The starting design is a 63-residue minibinder whose three helices lie against a mostly helical surface of the target, a lysozyme inhibitor LprI-like N-terminal domain-containing protein from Microvirga. All structures and outcomes described here are model predictions, not experimental measurements.

Target sequence, which may be one domain of the protein: MKGNSFCFAILALALAAGWQPARAASFDCAKAETPDEKAVCADRALNDQDVEMSVLYTQLKPLLGMGARGDMEDAQVAWLKRRESCGGDRACLGRVYEERVLQLRGGFEALAKRGPF

Starting binder sequence: SEERIRFVKRFEAGVYEKIDNIPRLEALRGALQKSYKKMKNPDAKEFFKEMIEVVEKAIKRLQ

In silico complex, binder last:
């Protein structure tokens, strides 16, 4: 008897409605649509990396001049496409987040080397 | 310096306005602490220390 697909669907909807709005820092997990977004919401370590990436990005961007800020925004869009290409592969996702976090930290180090900010 | 102070105040306002649950504030605090440990430049470290203090005050306020 394999007739419990019906119950699984109801359970999945209840879980999504009841506890799913755990908030990733860069997007609303209640609105997660793609496999990469779903994996980030389901994996504590990936969620923590997303929080770190998001705080670095949102705090670095307003400190930059217009040209560098545009480059930062373009890099973020390109990075989001790279994250999406990982699908739900958590090892891939971990690597792309680590790379972006390192890039963003480097942005703060470079800014600080230019003088007081 | 003056620009950093304005950003920390803007960060503080955003934290109080948009983040009102302790688990998310704790995740934010942990993320900031991780970057603080990795920063080498003292001005960069101080900036992250100030943001950490903002988040810690926000957690305390909700407790």

On helix 1 of the binder, Arg4, Phe7 and Phe11 meet target Phe117, Pro62, Leu63 and Gln59. Helix 2 runs across target Val51, Glu52, Val55 and Arg105, and the following loop hydrogen-bonds through its backbone to target Glu109. Helix 3 brings Phe47, Phe48 and Met51 against target Leu56, Gln59, Phe108 and Phe117. Each trial mutates the best binder so far, called the incumbent, and is compared with it.

## Trial 1: p.Asn21Asp

The mutation p.Asn21Asp, in the loop before helix 2, leaves predicted binding essentially unchanged. The asparagine has no stable contact, and the aspartate only grazes target Arg23. Their charges are complementary, but the encounter is probably too marginal to matter. The starting design remains the incumbent.

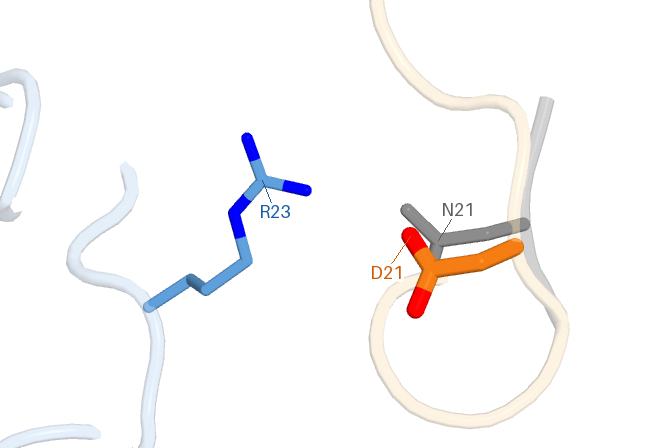
The p.Asn21Asp site near target Arg23, with the old side chain in gray, the new one in orange and the target in blue. Only one of the repeated predictions is pictured each time, with dashes for its possible hydrogen bonds; the text goes by what most predictions agree on, which may be fewer bonds.

## Trial 2: p.Arg4Leu/p.Lys38Tyr/p.Ala44Tyr

With a mutation in each helix, p.Arg4Leu/p.Lys38Tyr/p.Ala44Tyr ranks worse. In the incumbent, Arg4 rests on target Phe117, Lys38 lies against target Arg105, and Ala44 skims target Ala112 and Phe117. The variant cannot be placed reliably on the target. Added bulk may cause crowding, but no single mutation can be blamed.

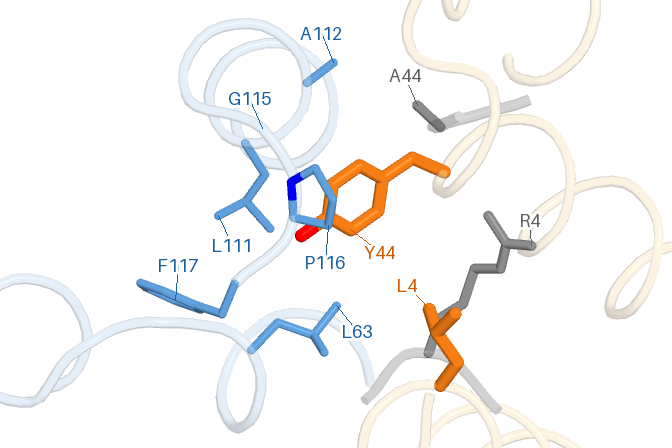
Mutations p.Ala44Tyr and p.Arg4Leu, with target residues including Leu63, Ala112 and Phe117.

## Trial 3: p.Asn41Trp

In the loop after helix 2, p.Asn41Trp is computed to be unfavorable. Binder Asn41 touches target Ala112 and hydrogen-bonds through its backbone to target Glu109. No dependable binding mode emerges with tryptophan, whose large ring may disturb the loop shape that presents this backbone.

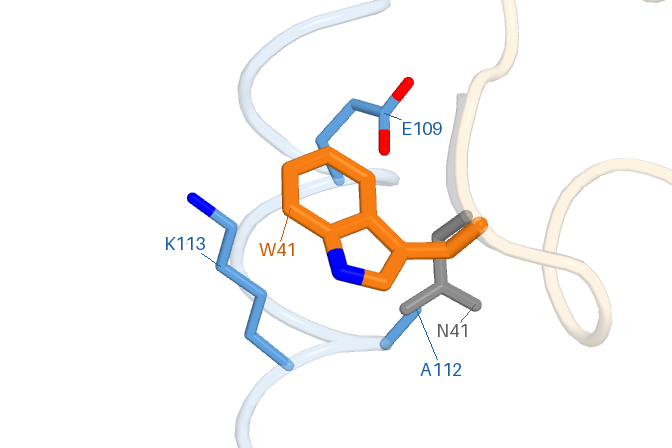
The p.Asn41Trp variant laid onto the incumbent's pose, beside target Glu109, Ala112 and Lys113.

## Trial 4: p.Lys34Tyr

With p.Lys34Tyr in helix 2, predicted binding is reduced. The lysine lies along target Glu52 and forms a salt bridge with it, whereas the variant's placement is uncertain. Either the lost charge or the stiffer, wider side chain could be responsible.

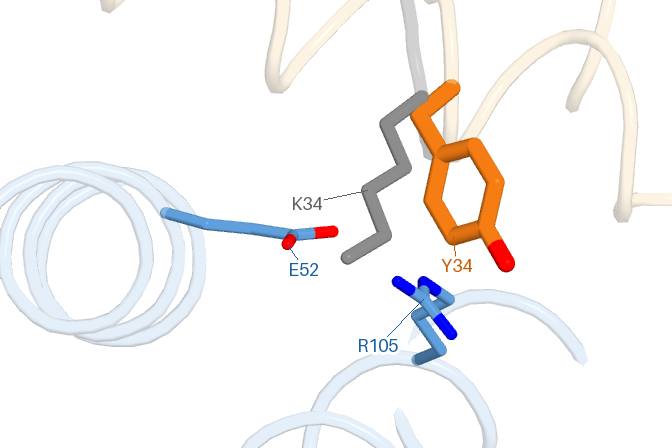
The p.Lys34Tyr site with target Glu52 and Arg105.

## Trial 5: p.Phe48Tyr

Adding a hydroxyl to helix 3 through p.Phe48Tyr makes the design rank worse. Binder Phe48 sits against target Leu56 and Phe108, and the variant has no well-defined pose. These nonpolar side chains probably offer the hydroxyl neither room nor a hydrogen-bonding partner.

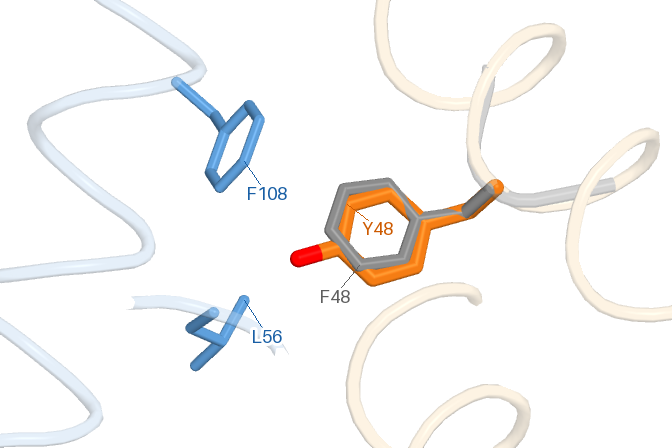
The p.Phe48Tyr variant superposed on the incumbent's pose, with target Leu56 and Phe108.

## Trial 6: p.Leu28Phe

The helix 2 mutation p.Leu28Phe ranks about level with the incumbent and is not kept. Both leucine and phenylalanine rest on target Val55. The position appears to accept a larger hydrophobic side chain without profiting from it.

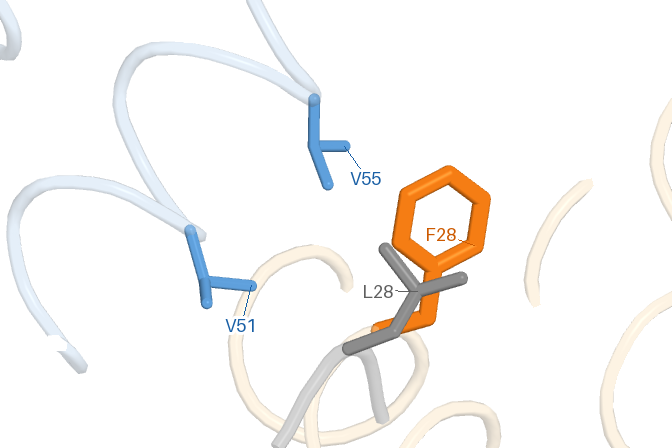
The p.Leu28Phe site with target Val51 and Val55.

## Trial 7: p.Met39Phe

Just past helix 2, p.Met39Phe reduces predicted binding. The methionine fits among target Arg105, Phe108 and Glu109, but the phenylalanine variant yields no trustworthy complex. Both residues are hydrophobic, so shape is the likelier cause: a flexible chain can follow contours that a rigid ring cannot.

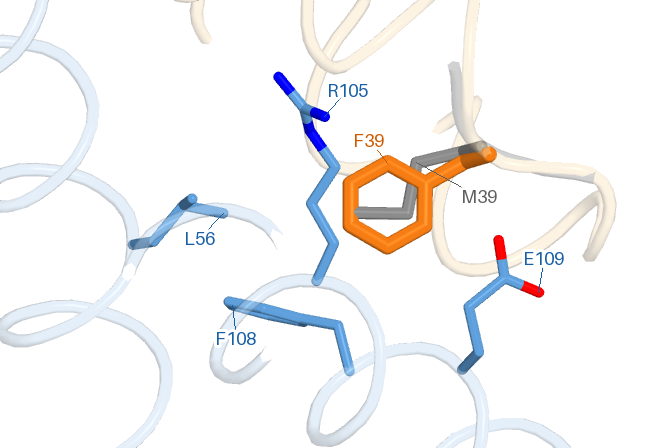
The p.Met39Phe site with target Leu56, Arg105, Phe108 and Glu109.

## Trial 8: p.Ser35Val

The mutation p.Ser35Val, in helix 2, is computed to be unfavorable. Serine hydrogen-bonds to target Glu52 and Arg105, whereas valine has no hydroxyl and leaves the pose unresolved. A branched, nonpolar group seems poorly suited to these charged neighbors.

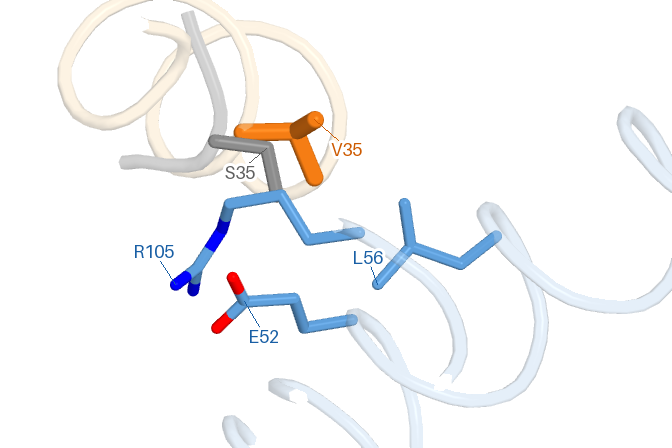
The p.Ser35Val site with target Glu52, Leu56 and Arg105.

## Trial 9: p.Gly14Glu/p.Asn21Asp/p.Pro23Ala

Together, p.Gly14Glu/p.Asn21Asp/p.Pro23Ala improve predicted binding, and all three pass into a new incumbent. None of the original residues has a stable target contact. Binder Glu14 now brushes target Gln59, binder Asp21 brushes target Gln20 and Arg23, and binder Ala23 has no steady partner.

Such faint contacts explain little. Replacing glycine and proline may stabilize helices 1 and 2, and p.Asn21Asp alone is neutral, but the gain cannot be assigned to any one mutation.

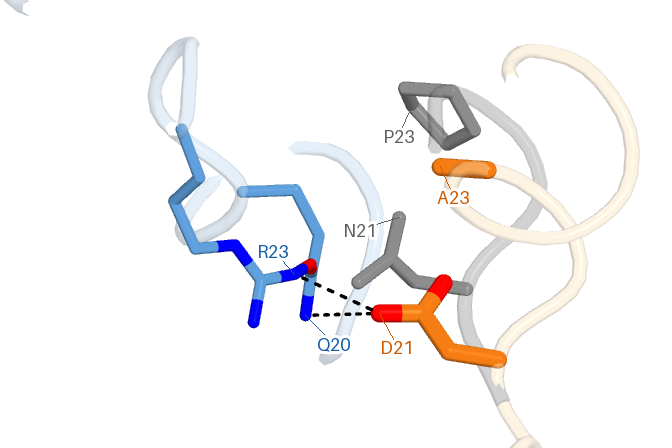
Mutations p.Asn21Asp and p.Pro23Ala, with target Gln20 and Arg23.

## Trial 10: p.Leu32Ser

The helix 2 variant p.Leu32Ser ranks far worse. Leucine makes a hydrophobic contact with target Val55, and with serine the binder has no reliable placement. The small polar residue probably leaves a gap at the interface and may also loosen the binder's own fold.

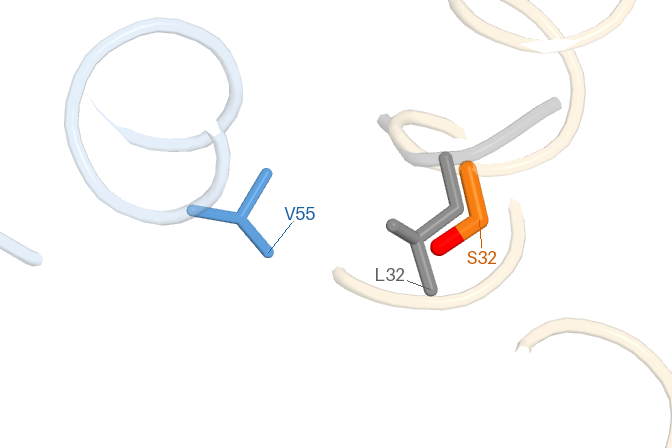
The p.Leu32Ser variant laid onto the incumbent's pose, beside target Val55.

## Trial 11: p.Ala31Glu

One residue earlier, p.Ala31Glu is computed to be strongly unfavorable. The alanine nestles against target Val51 and Glu52, while the variant's pose is uncertain. Glutamate is probably too large for this spot, and repulsion from target Glu52 may add to the cost.

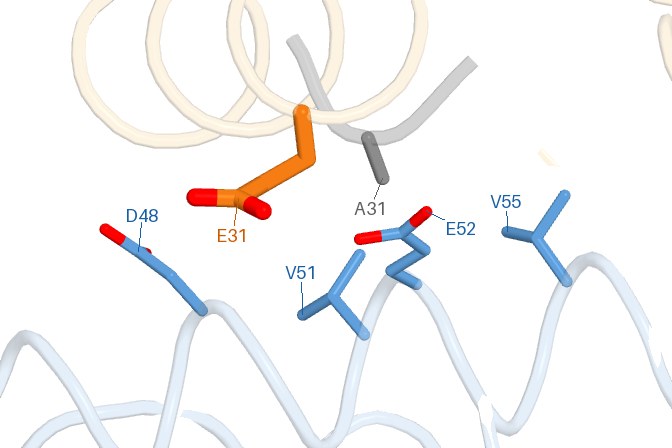
The p.Ala31Glu site with target Asp48, Val51, Glu52 and Val55.

## Trial 12: p.Lys38His

At the end of helix 2, p.Lys38His greatly improves predicted binding and is carried forward. Like lysine, histidine lies against target Arg105, but it also forms a hydrogen bond there. A mostly neutral imidazole can accept a bond from arginine and plausibly avoids the repulsion between positive charges. Elsewhere, binder Glu14 gains a hydrogen bond to target Gln59, although binder Lys34 now sits near the like charge of target Arg105.

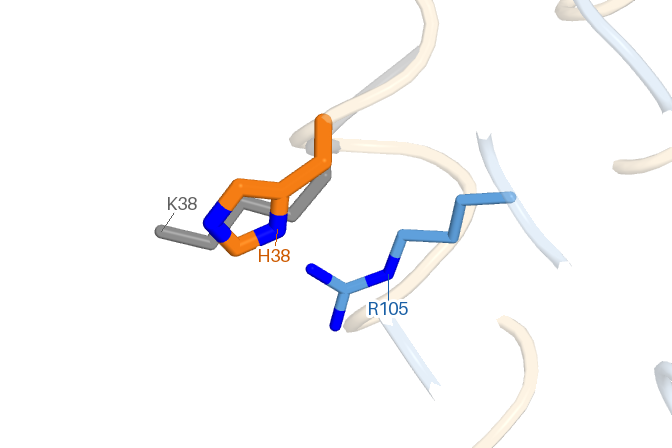
The p.Lys38His site with target Arg105.

## Trial 13: p.Phe7Arg

The helix 1 variant p.Phe7Arg ranks far better and becomes the incumbent. Arginine preserves the phenylalanine's contacts with target Pro62 and Leu63 and adds a hydrogen bond to target Gln59. Its aliphatic stem apparently stands in for the ring while its polar tip does new work. Binder Glu3 also comes to rest on target Leu63, and binder Phe47 on target Gln59.

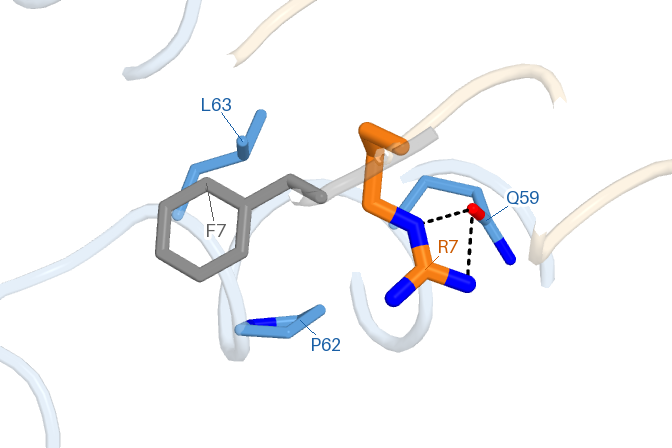
The p.Phe7Arg site with target Gln59, Pro62 and Leu63.

## Trial 14: p.Phe48Gly

With p.Phe48Gly in helix 3, predicted binding is sharply reduced. The ring that covers target Leu56 and Phe108 disappears, and no convincing pose remains. Glycine probably opens a cavity and weakens the helix. Taken with the tyrosine result, this suggests a site closely matched to phenylalanine.

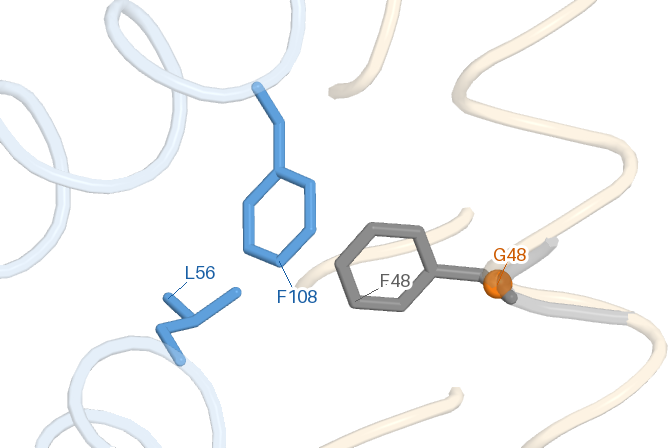
The p.Phe48Gly site with target Leu56 and Phe108.

## Trial 15: p.Phe11His

In helix 1, p.Phe11His is computed to be highly unfavorable. Phenylalanine leans on target Gln59, whereas histidine finds no lasting contact and the binder shifts. Binder Ser1 and Arg4 leave target Phe117, and binder Glu3 leaves target Leu63. Instead, binder Glu2 meets target Pro116, while binder Arg4 and Ile5 meet target Leu63. The larger, less polar ring seems to hold helix 1 in register.

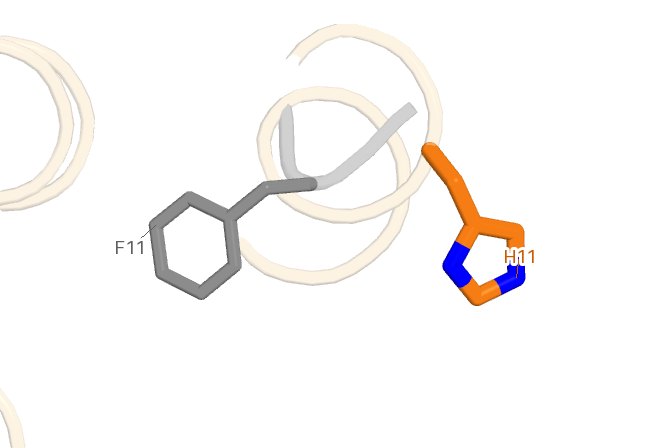
The p.Phe11His site, with the old binder laid onto the new pose and no target residue near enough to draw.

## Trial 16: p.Ala31Leu

The helix 2 mutation p.Ala31Leu ranks far worse. Leucine still touches target Val51 and Glu52, and binder Lys34 regains its salt bridge to the latter. However, binder Arg24 and Leu32 lose their packing against target Arg23 and Val55, respectively, and binder Ser35 loses its backbone hydrogen bond to target Glu52. Extra bulk appears to pry the helix away, consistent with the glutamate result.

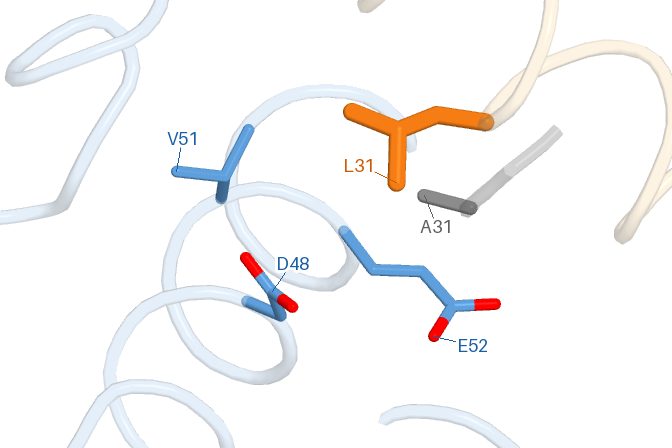
The p.Ala31Leu site with target Asp48, Val51 and Glu52.

## Trial 17: p.Phe47Leu

After p.Phe47Leu in helix 3, predicted binding is reduced. Leucine keeps the contacts with target Phe108 and Phe117 but no longer reaches target Gln59. The broader aromatic ring probably spans this patch more fully.

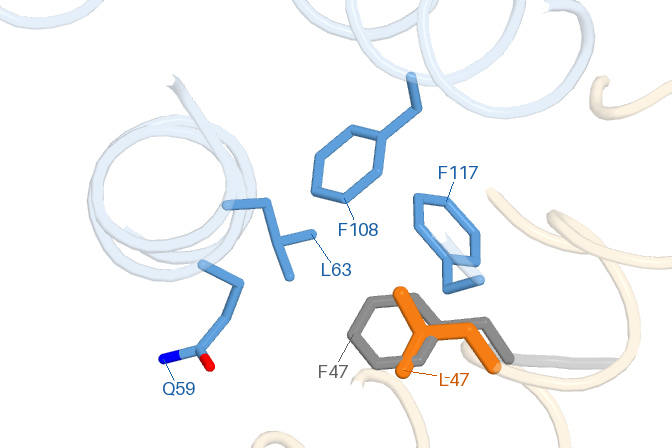
The p.Phe47Leu site with target Gln59, Leu63, Phe108 and Phe117.

## Trial 18: p.Glu17Asp

Shortening a helix 1 side chain with p.Glu17Asp leaves predicted binding about the same, and the incumbent stays. Neither residue steadily engages the target and the charge is conserved, which probably explains the indifference.

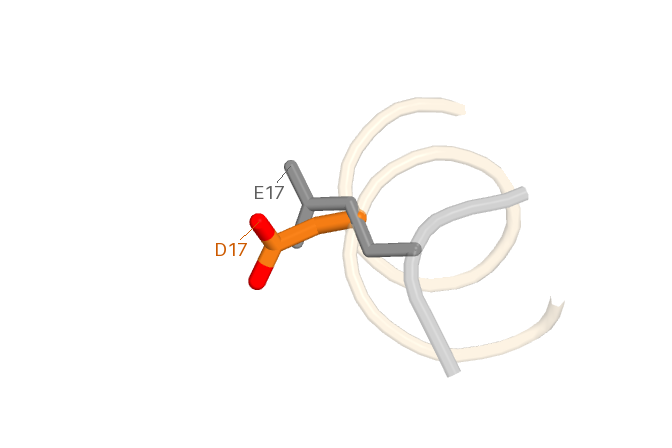
The p.Glu17Asp site, with no target residue close enough to be shown.

## Trial 19: p.Phe11Ser/p.Asp43Phe/p.Phe48Leu

Across helices 1 and 3, p.Phe11Ser/p.Asp43Phe/p.Phe48Leu is computed to be very unfavorable. In the incumbent, Phe11 contacts target Gln59, Asp43 contacts target Phe117, and Phe48 covers target Leu56 and Phe108. The variant cannot be positioned with confidence. Earlier trials make the loss of the two original rings a plausible cause, although the individual effects are not separated.

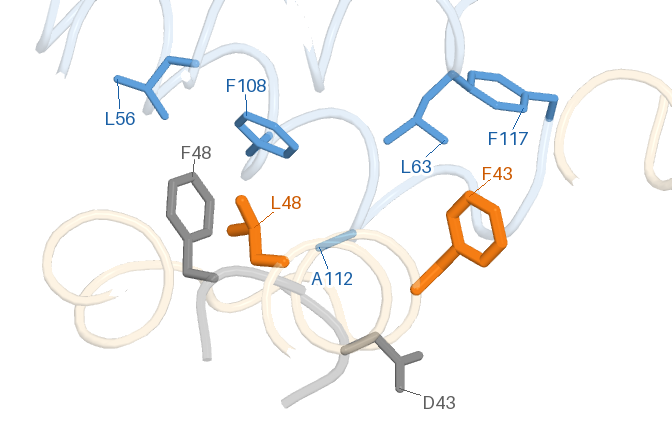
Mutations p.Asp43Phe and p.Phe48Leu, with target Leu56, Leu63, Phe108, Ala112 and Phe117.

## The final design and the target's preferences

The best design is that of trial 13, carrying p.Phe7Arg/p.Gly14Glu/p.Asn21Asp/p.Pro23Ala/p.Lys38His. It ranks far better than the starting design, and its interface is predicted with confidence.

Final binder sequence: SEERIRRVKRFEAEVYEKIDDIARLEALRGALQKSYKHMKNPDAKEFFKEMIEVVEKAIKRLQ

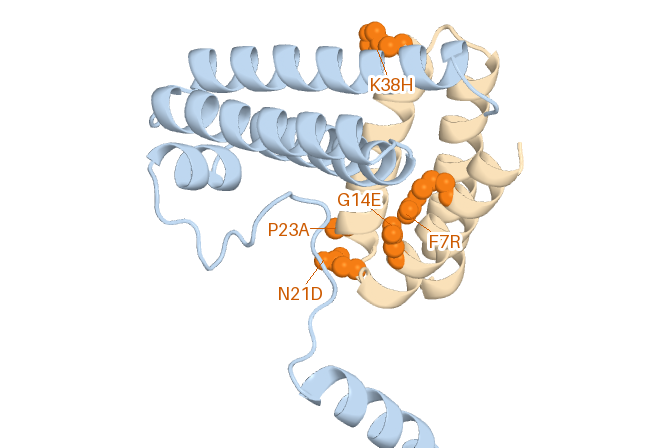
The whole final complex, with the target in pale blue, the binder in pale orange and the side chains that differ from the start as orange spheres.

The predictions favor a closely fitted hydrophobic center. Binder Phe47 and Phe48 cover the patch around target Leu56, Phe108 and Phe117, supported by Phe11 against target Gln59, Leu32 against target Val55 and a flexible Met39 beside target Phe108. Binder position 31 does best as a small alanine, whereas positions 17, 21 and 28 tolerate the alternatives tried.

Around this center, the predictions favor side chains that form hydrogen bonds: binder Arg7 and Glu14 to target Gln59, Ser35 to target Glu52 and Arg105, and His38 to target Arg105. The largest computed gains, at binder positions 7 and 38, add such a bond while preserving packing. The backbone of binder residues 40 and 41 should also stay available to target Glu109. The models disfavor bulk at binder position 31, large rings at 34, 39 and 41, a small polar residue at 32, loss of the hydroxyl at 35, and smaller or more polar replacements for the phenylalanines at 11, 47 and 48.